Designing a nanobody against a DUF2283 domain-containing protein

The starting design was a 121-residue nanobody that had no reliably modelled position on its target, a DUF2283 domain-containing protein from an Acidimicrobiia bacterium. All structures and binding effects described here are computed predictions, not measurements, and may be mistaken.

Target sequence: MIFSYDYDADALYIEITDSPVARTRQFDEGTMVDLDESGEVVGIEVLRPARAWPLKVIRASYELPDGDARILDSLWAQDPPRPYPFTRPPAFVS

Starting nanobody: QVQLVESGGGLVQAGGSLRLSCAASGFPFSNPPRAWYRQAPGKEREWVAAILRSGGGTRYADSVKGRFTISRDNAKNTVYLQMNSLKPEDTAVYYCNVNYWYVDGPPEDYWGQGTQVTVSA

Folding the sequences together gives this model.
């Protein structure tokens, strides 16, 4: 599982697989799920990932690999959530 | 190995247009989300625009909204910045950025070498 984050847009991508994206389903204004041709999750796009976004609804709608699902639940179980890093690394602030 | 390569910069008169390209290769997943940043001499690097991997929206700094358009060609793993109605204050080195990490690893910040955009009055 790989994270990609744009600090200034506050936009996170969570990659589950490297399969081609066949379609995208929007869950709310800032939450999208990418699906492959078979309907399996490729990744999740989340704007402002520190907010309460619908991770539990997504997990109820799609089967994620058990290891990945447990990690995501753990990272977003905290208040505020800490899917490291939400804060820009010091090397960029130069 | 990971690479980001910017191209398309140059000298243009005010009111002109340029199209920048950011080609990505060697990333552990295809078509990573990309951001454009710019840095003018003596100023801090500033965010310009971002595009999500797929299906998602685009985001722009207020200073470029309506003049710049970010787009992608997933077959080429390339992101474009179309810059229209250029002004002298758009003069800067433009950088492409990707930040990613494995769930058990540190975050890694990748930058291209930059491409110079010069807008003359």

Residues are numbered sequentially along each chain, not by an antibody scheme. Every replacement was made in the nanobody, and each variant was compared with the current lead, initially the starting design.

Variant 1. P33A/R53F/S54L changed one residue in CDR1 and two in CDR2, none with established contacts. It ranked lower than the start. The nanobody still found no settled position, so contacts could not explain the decline.

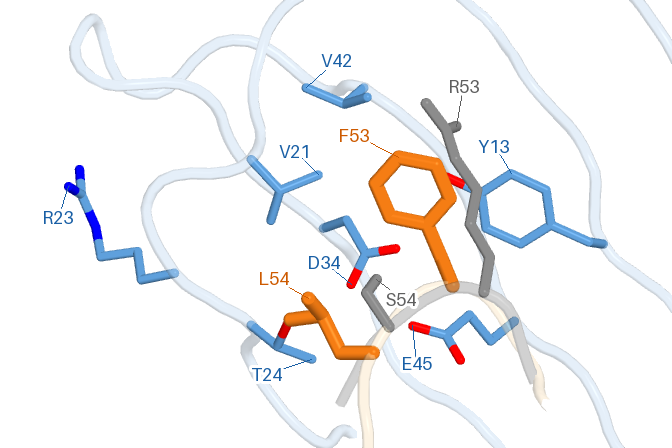
R53F and S54L near target Tyr13, Asp34 and Glu45, with old side chains gray, new ones orange and target residues blue. Throughout, dashed lines are the polar contacts of just the one model drawn; some don't hold up in repeat predictions, and the text doesn't count them.

Variant 2. L52D/R53S/P107I altered CDR2 and CDR3, again at positions without known partners. The combination was expected to hurt binding. Placement remained uncertain, leaving no structural explanation.

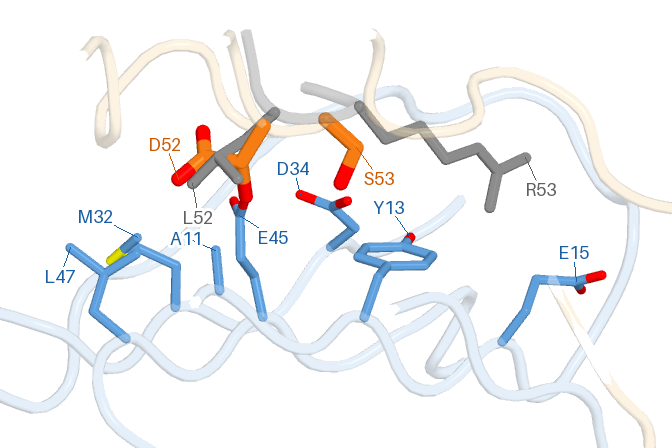
R53S and L52D with target Ala11, Tyr13, Met32 and Glu45.

Variant 3. P32A/P33I removed adjacent CDR1 prolines, neither with a defined contact. This variant ranked far higher and became the current lead. The nanobody now docked: Ala32 grazed target Ser4, while Ile33 hydrogen-bonded to Ser4 through its backbone and lay against target Ala11, Leu12 and Tyr13. Proline lacks an amide hydrogen and restricts the backbone, so the pair may have freed the loop while supplying a well-fitting hydrophobic side chain.

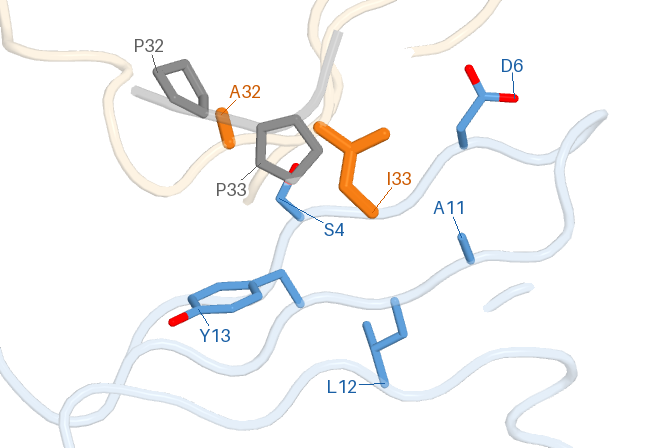
P33I and P32A with target Ser4, Ala11, Leu12 and Tyr13.

Variant 4. N31H/I33F/N99S replaced Ile33 and two asparagines: Asn31 touched target Tyr13 and hydrogen-bonded to Glu15, and Asn99 in CDR3 bonded to target Ser4, Tyr5 and Tyr7. The result ranked far lower. Phe33 touched more of the target, but His31 lost the Glu15 bond, and Ser99 lost the side-chain bonds to Tyr7 and the Tyr5 backbone. Extra contact apparently could not offset the missing polar interactions.

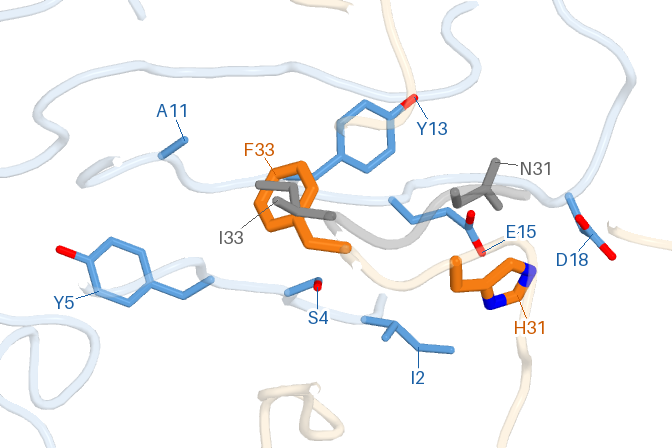
I33F and N31H with target Ser4, Tyr5, Tyr13 and Glu15.

Variant 5. R53H/G56R changed two CDR2 residues whose backbones bonded to target Glu45; Arg53 also rested against target Tyr13. These replacements were expected to hurt. His53 bonded to target Asp34 and Arg56 to target Thr24, but the loop's backbone bonds to Glu45 disappeared, probably a poor exchange.

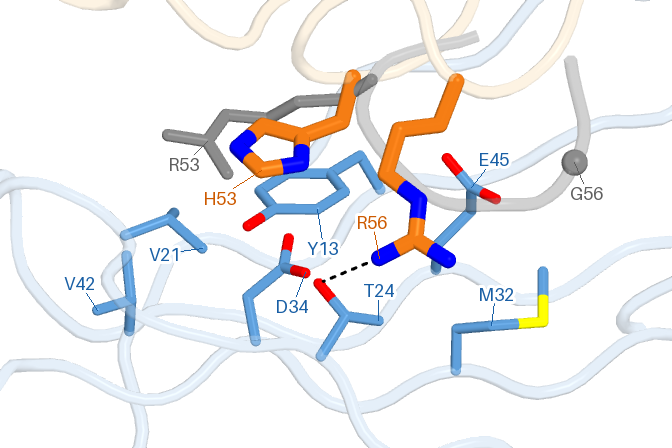
R53H and G56R with target Tyr13, Thr24, Asp34 and Glu45.

Variant 6. I33Y/R59K replaced the isoleucine beside target Ala11, Leu12 and Tyr13, and a CDR2 arginine touching target Ala9. It ranked far below the lead. Tyr33 reached target Glu45 with a hydrogen bond, but the nanobody shifted and Lys59 only brushed Ala9. As with phenylalanine, the ring may have been too bulky for position 33.

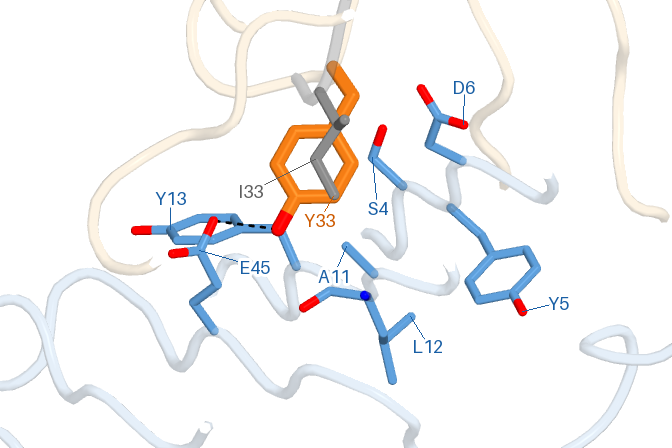
I33Y with target Ala11, Leu12, Tyr13 and Glu45.

Variant 7. L52W/G55M/G56K enlarged Leu52, which touched target Ala11 and Glu45, and two glycines whose backbones bonded to Glu45. Together they were expected to hurt greatly. The docking became unreliable, perhaps because larger side chains crowded the site or disfavored a turn that needed glycine.

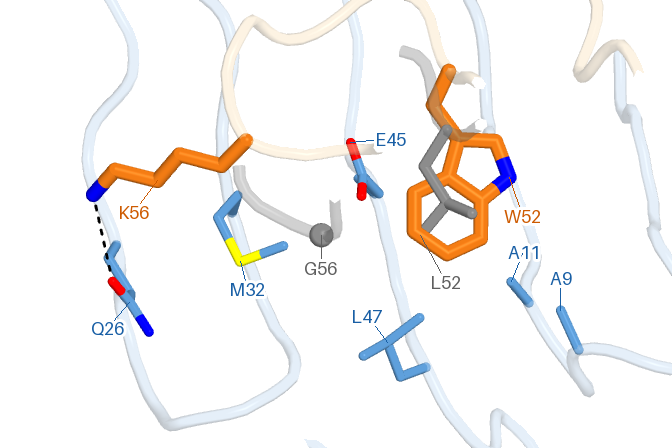
L52W and G56K with target Ala11, Met32, Glu45 and Leu47.

Variant 8. I33N/N99A/Y100K changed the hydrophobic contact at Ile33, the hydrogen-bonding Asn99, and Tyr100, which lay against target Ser4. The variant ranked far lower. No dependable arrangement remained, plausibly because both CDR1 and CDR3 lost anchoring side chains at once.

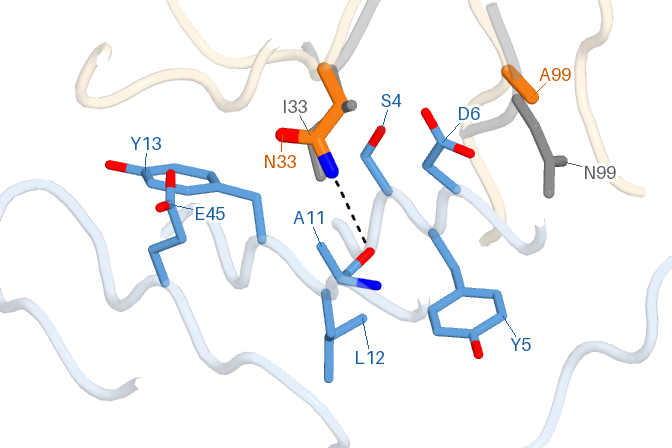
I33N and N99A with target Ser4, Tyr5, Ala11 and Tyr13.

Variant 9. P28T/S54L/V103A replaced Pro28, which had no lasting contact; Ser54, which bonded to target Asp34 and Glu45; and Val103, which touched target Met1 and Ile71. It ranked higher and became the current lead. Ala103 kept a backbone bond with Met1 and added contact with target Phe3. Neither Thr28 nor Leu54 engaged the target steadily, but nanobody Arg53 now formed salt bridges with both Asp34 and Glu45. That charge pairing may have helped, although no replacement was tested alone.

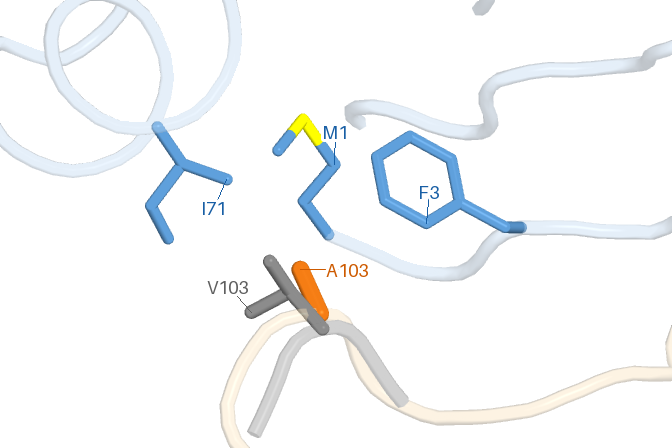
V103A with target Met1, Phe3 and Ile71.

Variant 10. Y100H/Y102R/P107A changed two CDR3 tyrosines touching target Ile2 and a proline lying against target Tyr84 and Pro85. This set was expected to hurt considerably. Arg102 still reached Ile2, but His100 did not, and Ala107 lost Tyr84. Polar or charged side chains probably made poorer neighbors for the hydrophobic Ile2.

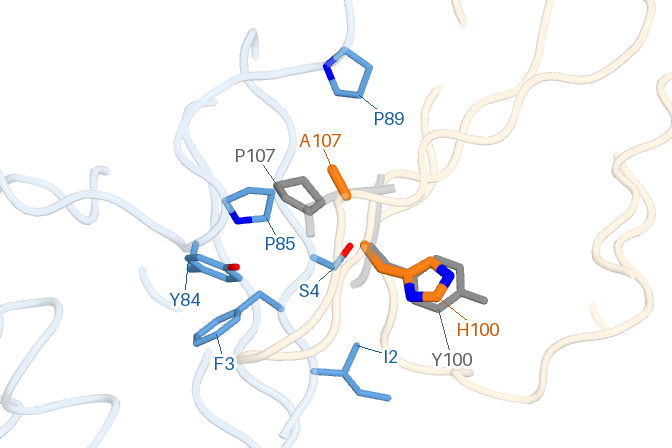
Y100H and P107A with target Ile2, Ser4, Tyr84 and Pro85.

Variant 11. V98N/N99Q replaced a valine that skimmed target Ser4 and the asparagine bonded to target Ser4 and Tyr5. Its rank was far lower. Asn98 stayed marginal. Gln99 kept the backbone pairing with Tyr5 but lost the Ser4 bond, and its side chain turned to the backbone of target Thr87. Nanobody Arg53 also lost its Glu45 salt bridge. Asparagine's length seemed to matter, since shorter serine had also missed the side-chain bond to Tyr5.

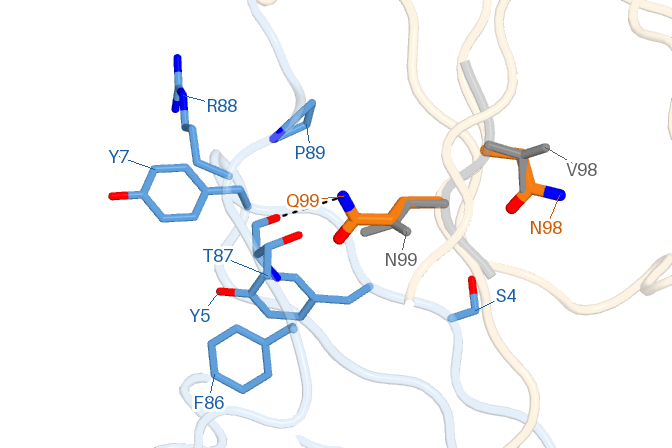
N99Q and V98N with target Ser4, Tyr5, Tyr7 and Thr87.

Variant 12. N31F/R53K changed two residues touching target Tyr13, one of them the arginine bridging target Asp34 and Glu45. The pair ranked below the lead. Phe31 spread over target Ile2, Ser4, Tyr13 and Glu15, while nanobody Phe29 lost the last three of these. Lys53 kept only the Asp34 salt bridge. The new ring seemingly displaced an existing one, and lysine may have spanned the acids less well than arginine's broad guanidinium group.

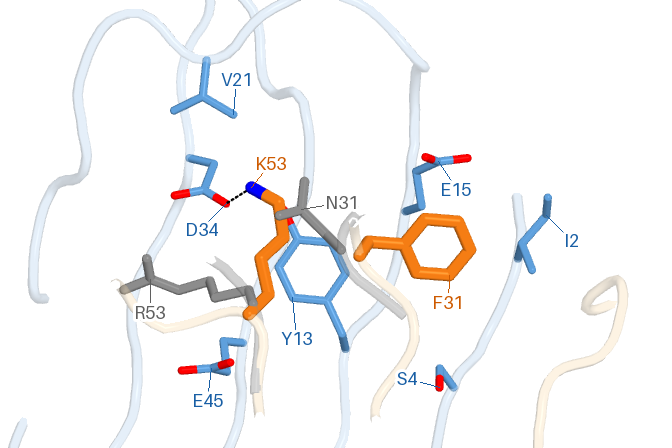
R53K and N31F with target Tyr13, Glu15, Asp34 and Glu45.

Variant 13. Y100F/Y102M/D109G replaced the two tyrosines beside target Ile2 and an aspartate that grazed target Phe92. The combination was expected to help greatly and became the current lead. Phe100 and Met102 retained the tyrosines' partners, Gly109 made no steady contact, and framework Trp47 gained a hydrogen bond to target Asp6. These modest changes did not fully explain the gain, though nonpolar side chains may have suited Ile2 better.

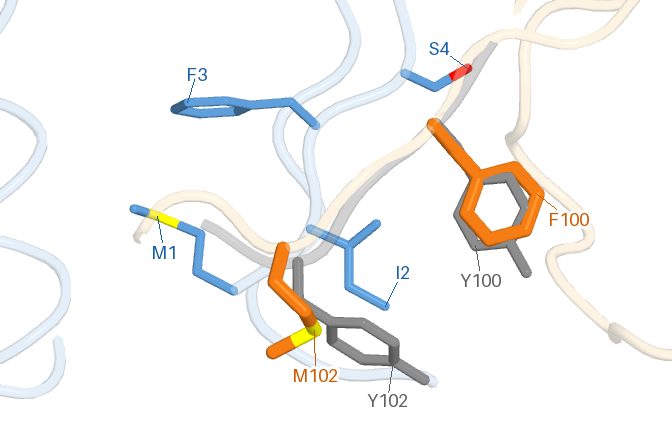
Y100F and Y102M with target Met1, Ile2, Phe3 and Ser4.

Variant 14. F29H/R59F/P107Y replaced Phe29, which covered target Ile2, Ser4, Tyr13 and Glu15; Arg59, beside target Ala9; and Pro107, against target Pro85. It ranked far lower. Phe59 added target Ala11 and Leu47, but His29 retained only Ile2 and Tyr107 had no stable partner. The losses in CDR1 and CDR3 probably outweighed the addition.

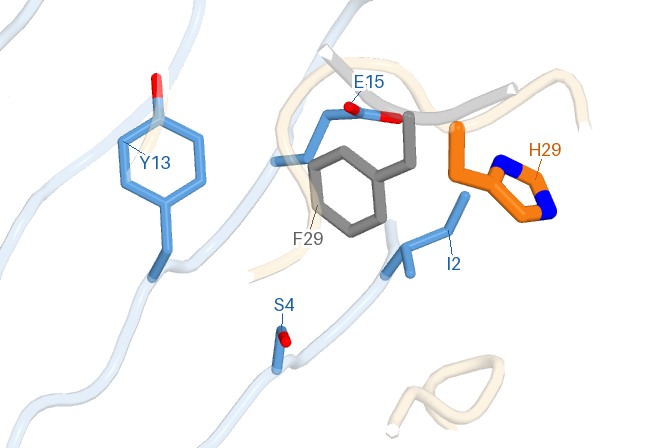
F29H with target Ile2, Ser4, Tyr13 and Glu15.

Variant 15. I33T/A50G/A103V changed Ile33, now against target Asp6, Ala11 and Leu12; Ala50, lightly touching target Asp6 and Ala9; and Ala103, beside target Met1 and Phe3. These replacements were expected to hurt severely. The model could no longer place the nanobody reliably. An earlier lead had docked with Val103, so suspicion fell more on the smaller, polar Thr33 or the flexible Gly50.

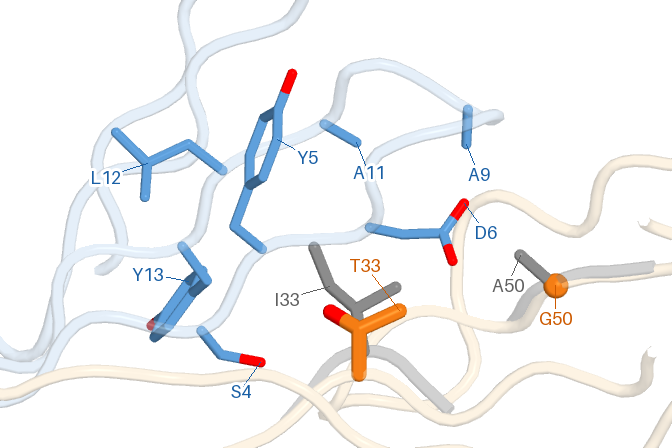
I33T and A50G, overlaid on the earlier design's pose, with target Asp6, Ala9, Ala11 and Leu12.

Variant 16. F29R/G56N/N97Y replaced the broadly contacting Phe29 and two residues that only brushed the target, Gly56 at Glu45 and Asn97 at Asp6. The variant fell far lower in rank. Arg29 formed salt bridges with target Glu15 and Asp18 but lost target Ser4 and Tyr13. Asn56 and Tyr97 made little or no contact, and nanobody Arg53 lost its Glu45 salt bridge. New charge pairs apparently did not compensate.

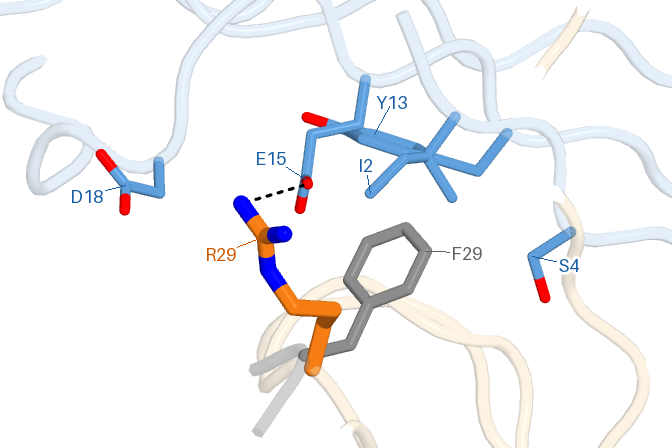
F29R with target Ile2, Tyr13, Glu15 and Asp18.

Variant 13 was the best design overall. It carried P28T/P32A/P33I/S54L/Y100F/Y102M/V103A/D109G, ranked far higher than the start and had a confidently predicted interface.

Final nanobody: QVQLVESGGGLVQAGGSLRLSCAASGFTFSNAIRAWYRQAPGKEREWVAAILRLGGGTRYADSVKGRFTISRDNAKNTVYLQMNSLKPEDTAVYYCNVNFWMADGPPEGYWGQGTQVTVSA

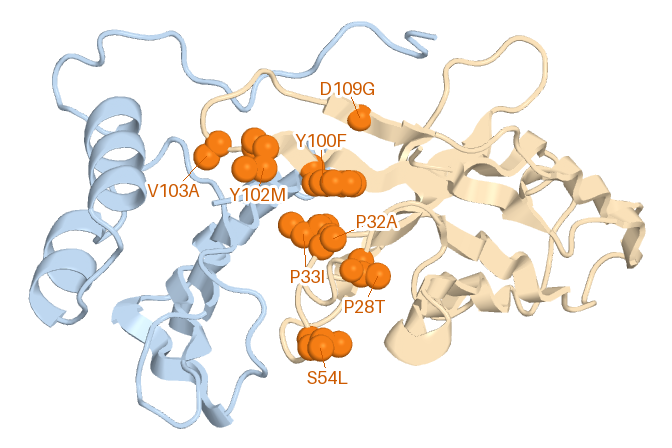
The final complex, with the target pale blue, the nanobody pale orange and side chains differing from the start as orange spheres.

The predictions favored a nanobody that paired its CDR3 backbone with the target's N-terminal strand: Ala103 with target Met1, Trp101 with target Phe3 and Asn99 with target Tyr5. Asparagine's short amide suited position 99, and nonpolar Phe100 and Met102 suited target Ile2. Trp101 also lay against target Phe3, Tyr5 and Phe86, and Pro107 against target Pro85. In CDR1, the models preferred phenylalanine at 29, covering target Ile2 and Tyr13, and a medium-sized hydrophobic residue, isoleucine, at 33 beside target Ala11 and Leu12. In CDR2 they preferred arginine at 53, bridging target Asp34 and Glu45. Framework Tyr37 and Trp47 added hydrogen bonds to target Asp8 and Asp6, respectively.

Because replacements always came in groups, each preference remained an inference. The predictions argued against keeping both prolines at 32 and 33, placing aromatic or polar residues at 33, enlarging the glycines at 55 and 56, and putting polar or charged side chains at 29, 100 or 102. New contacts were not expected to help when they came at the expense of these anchors.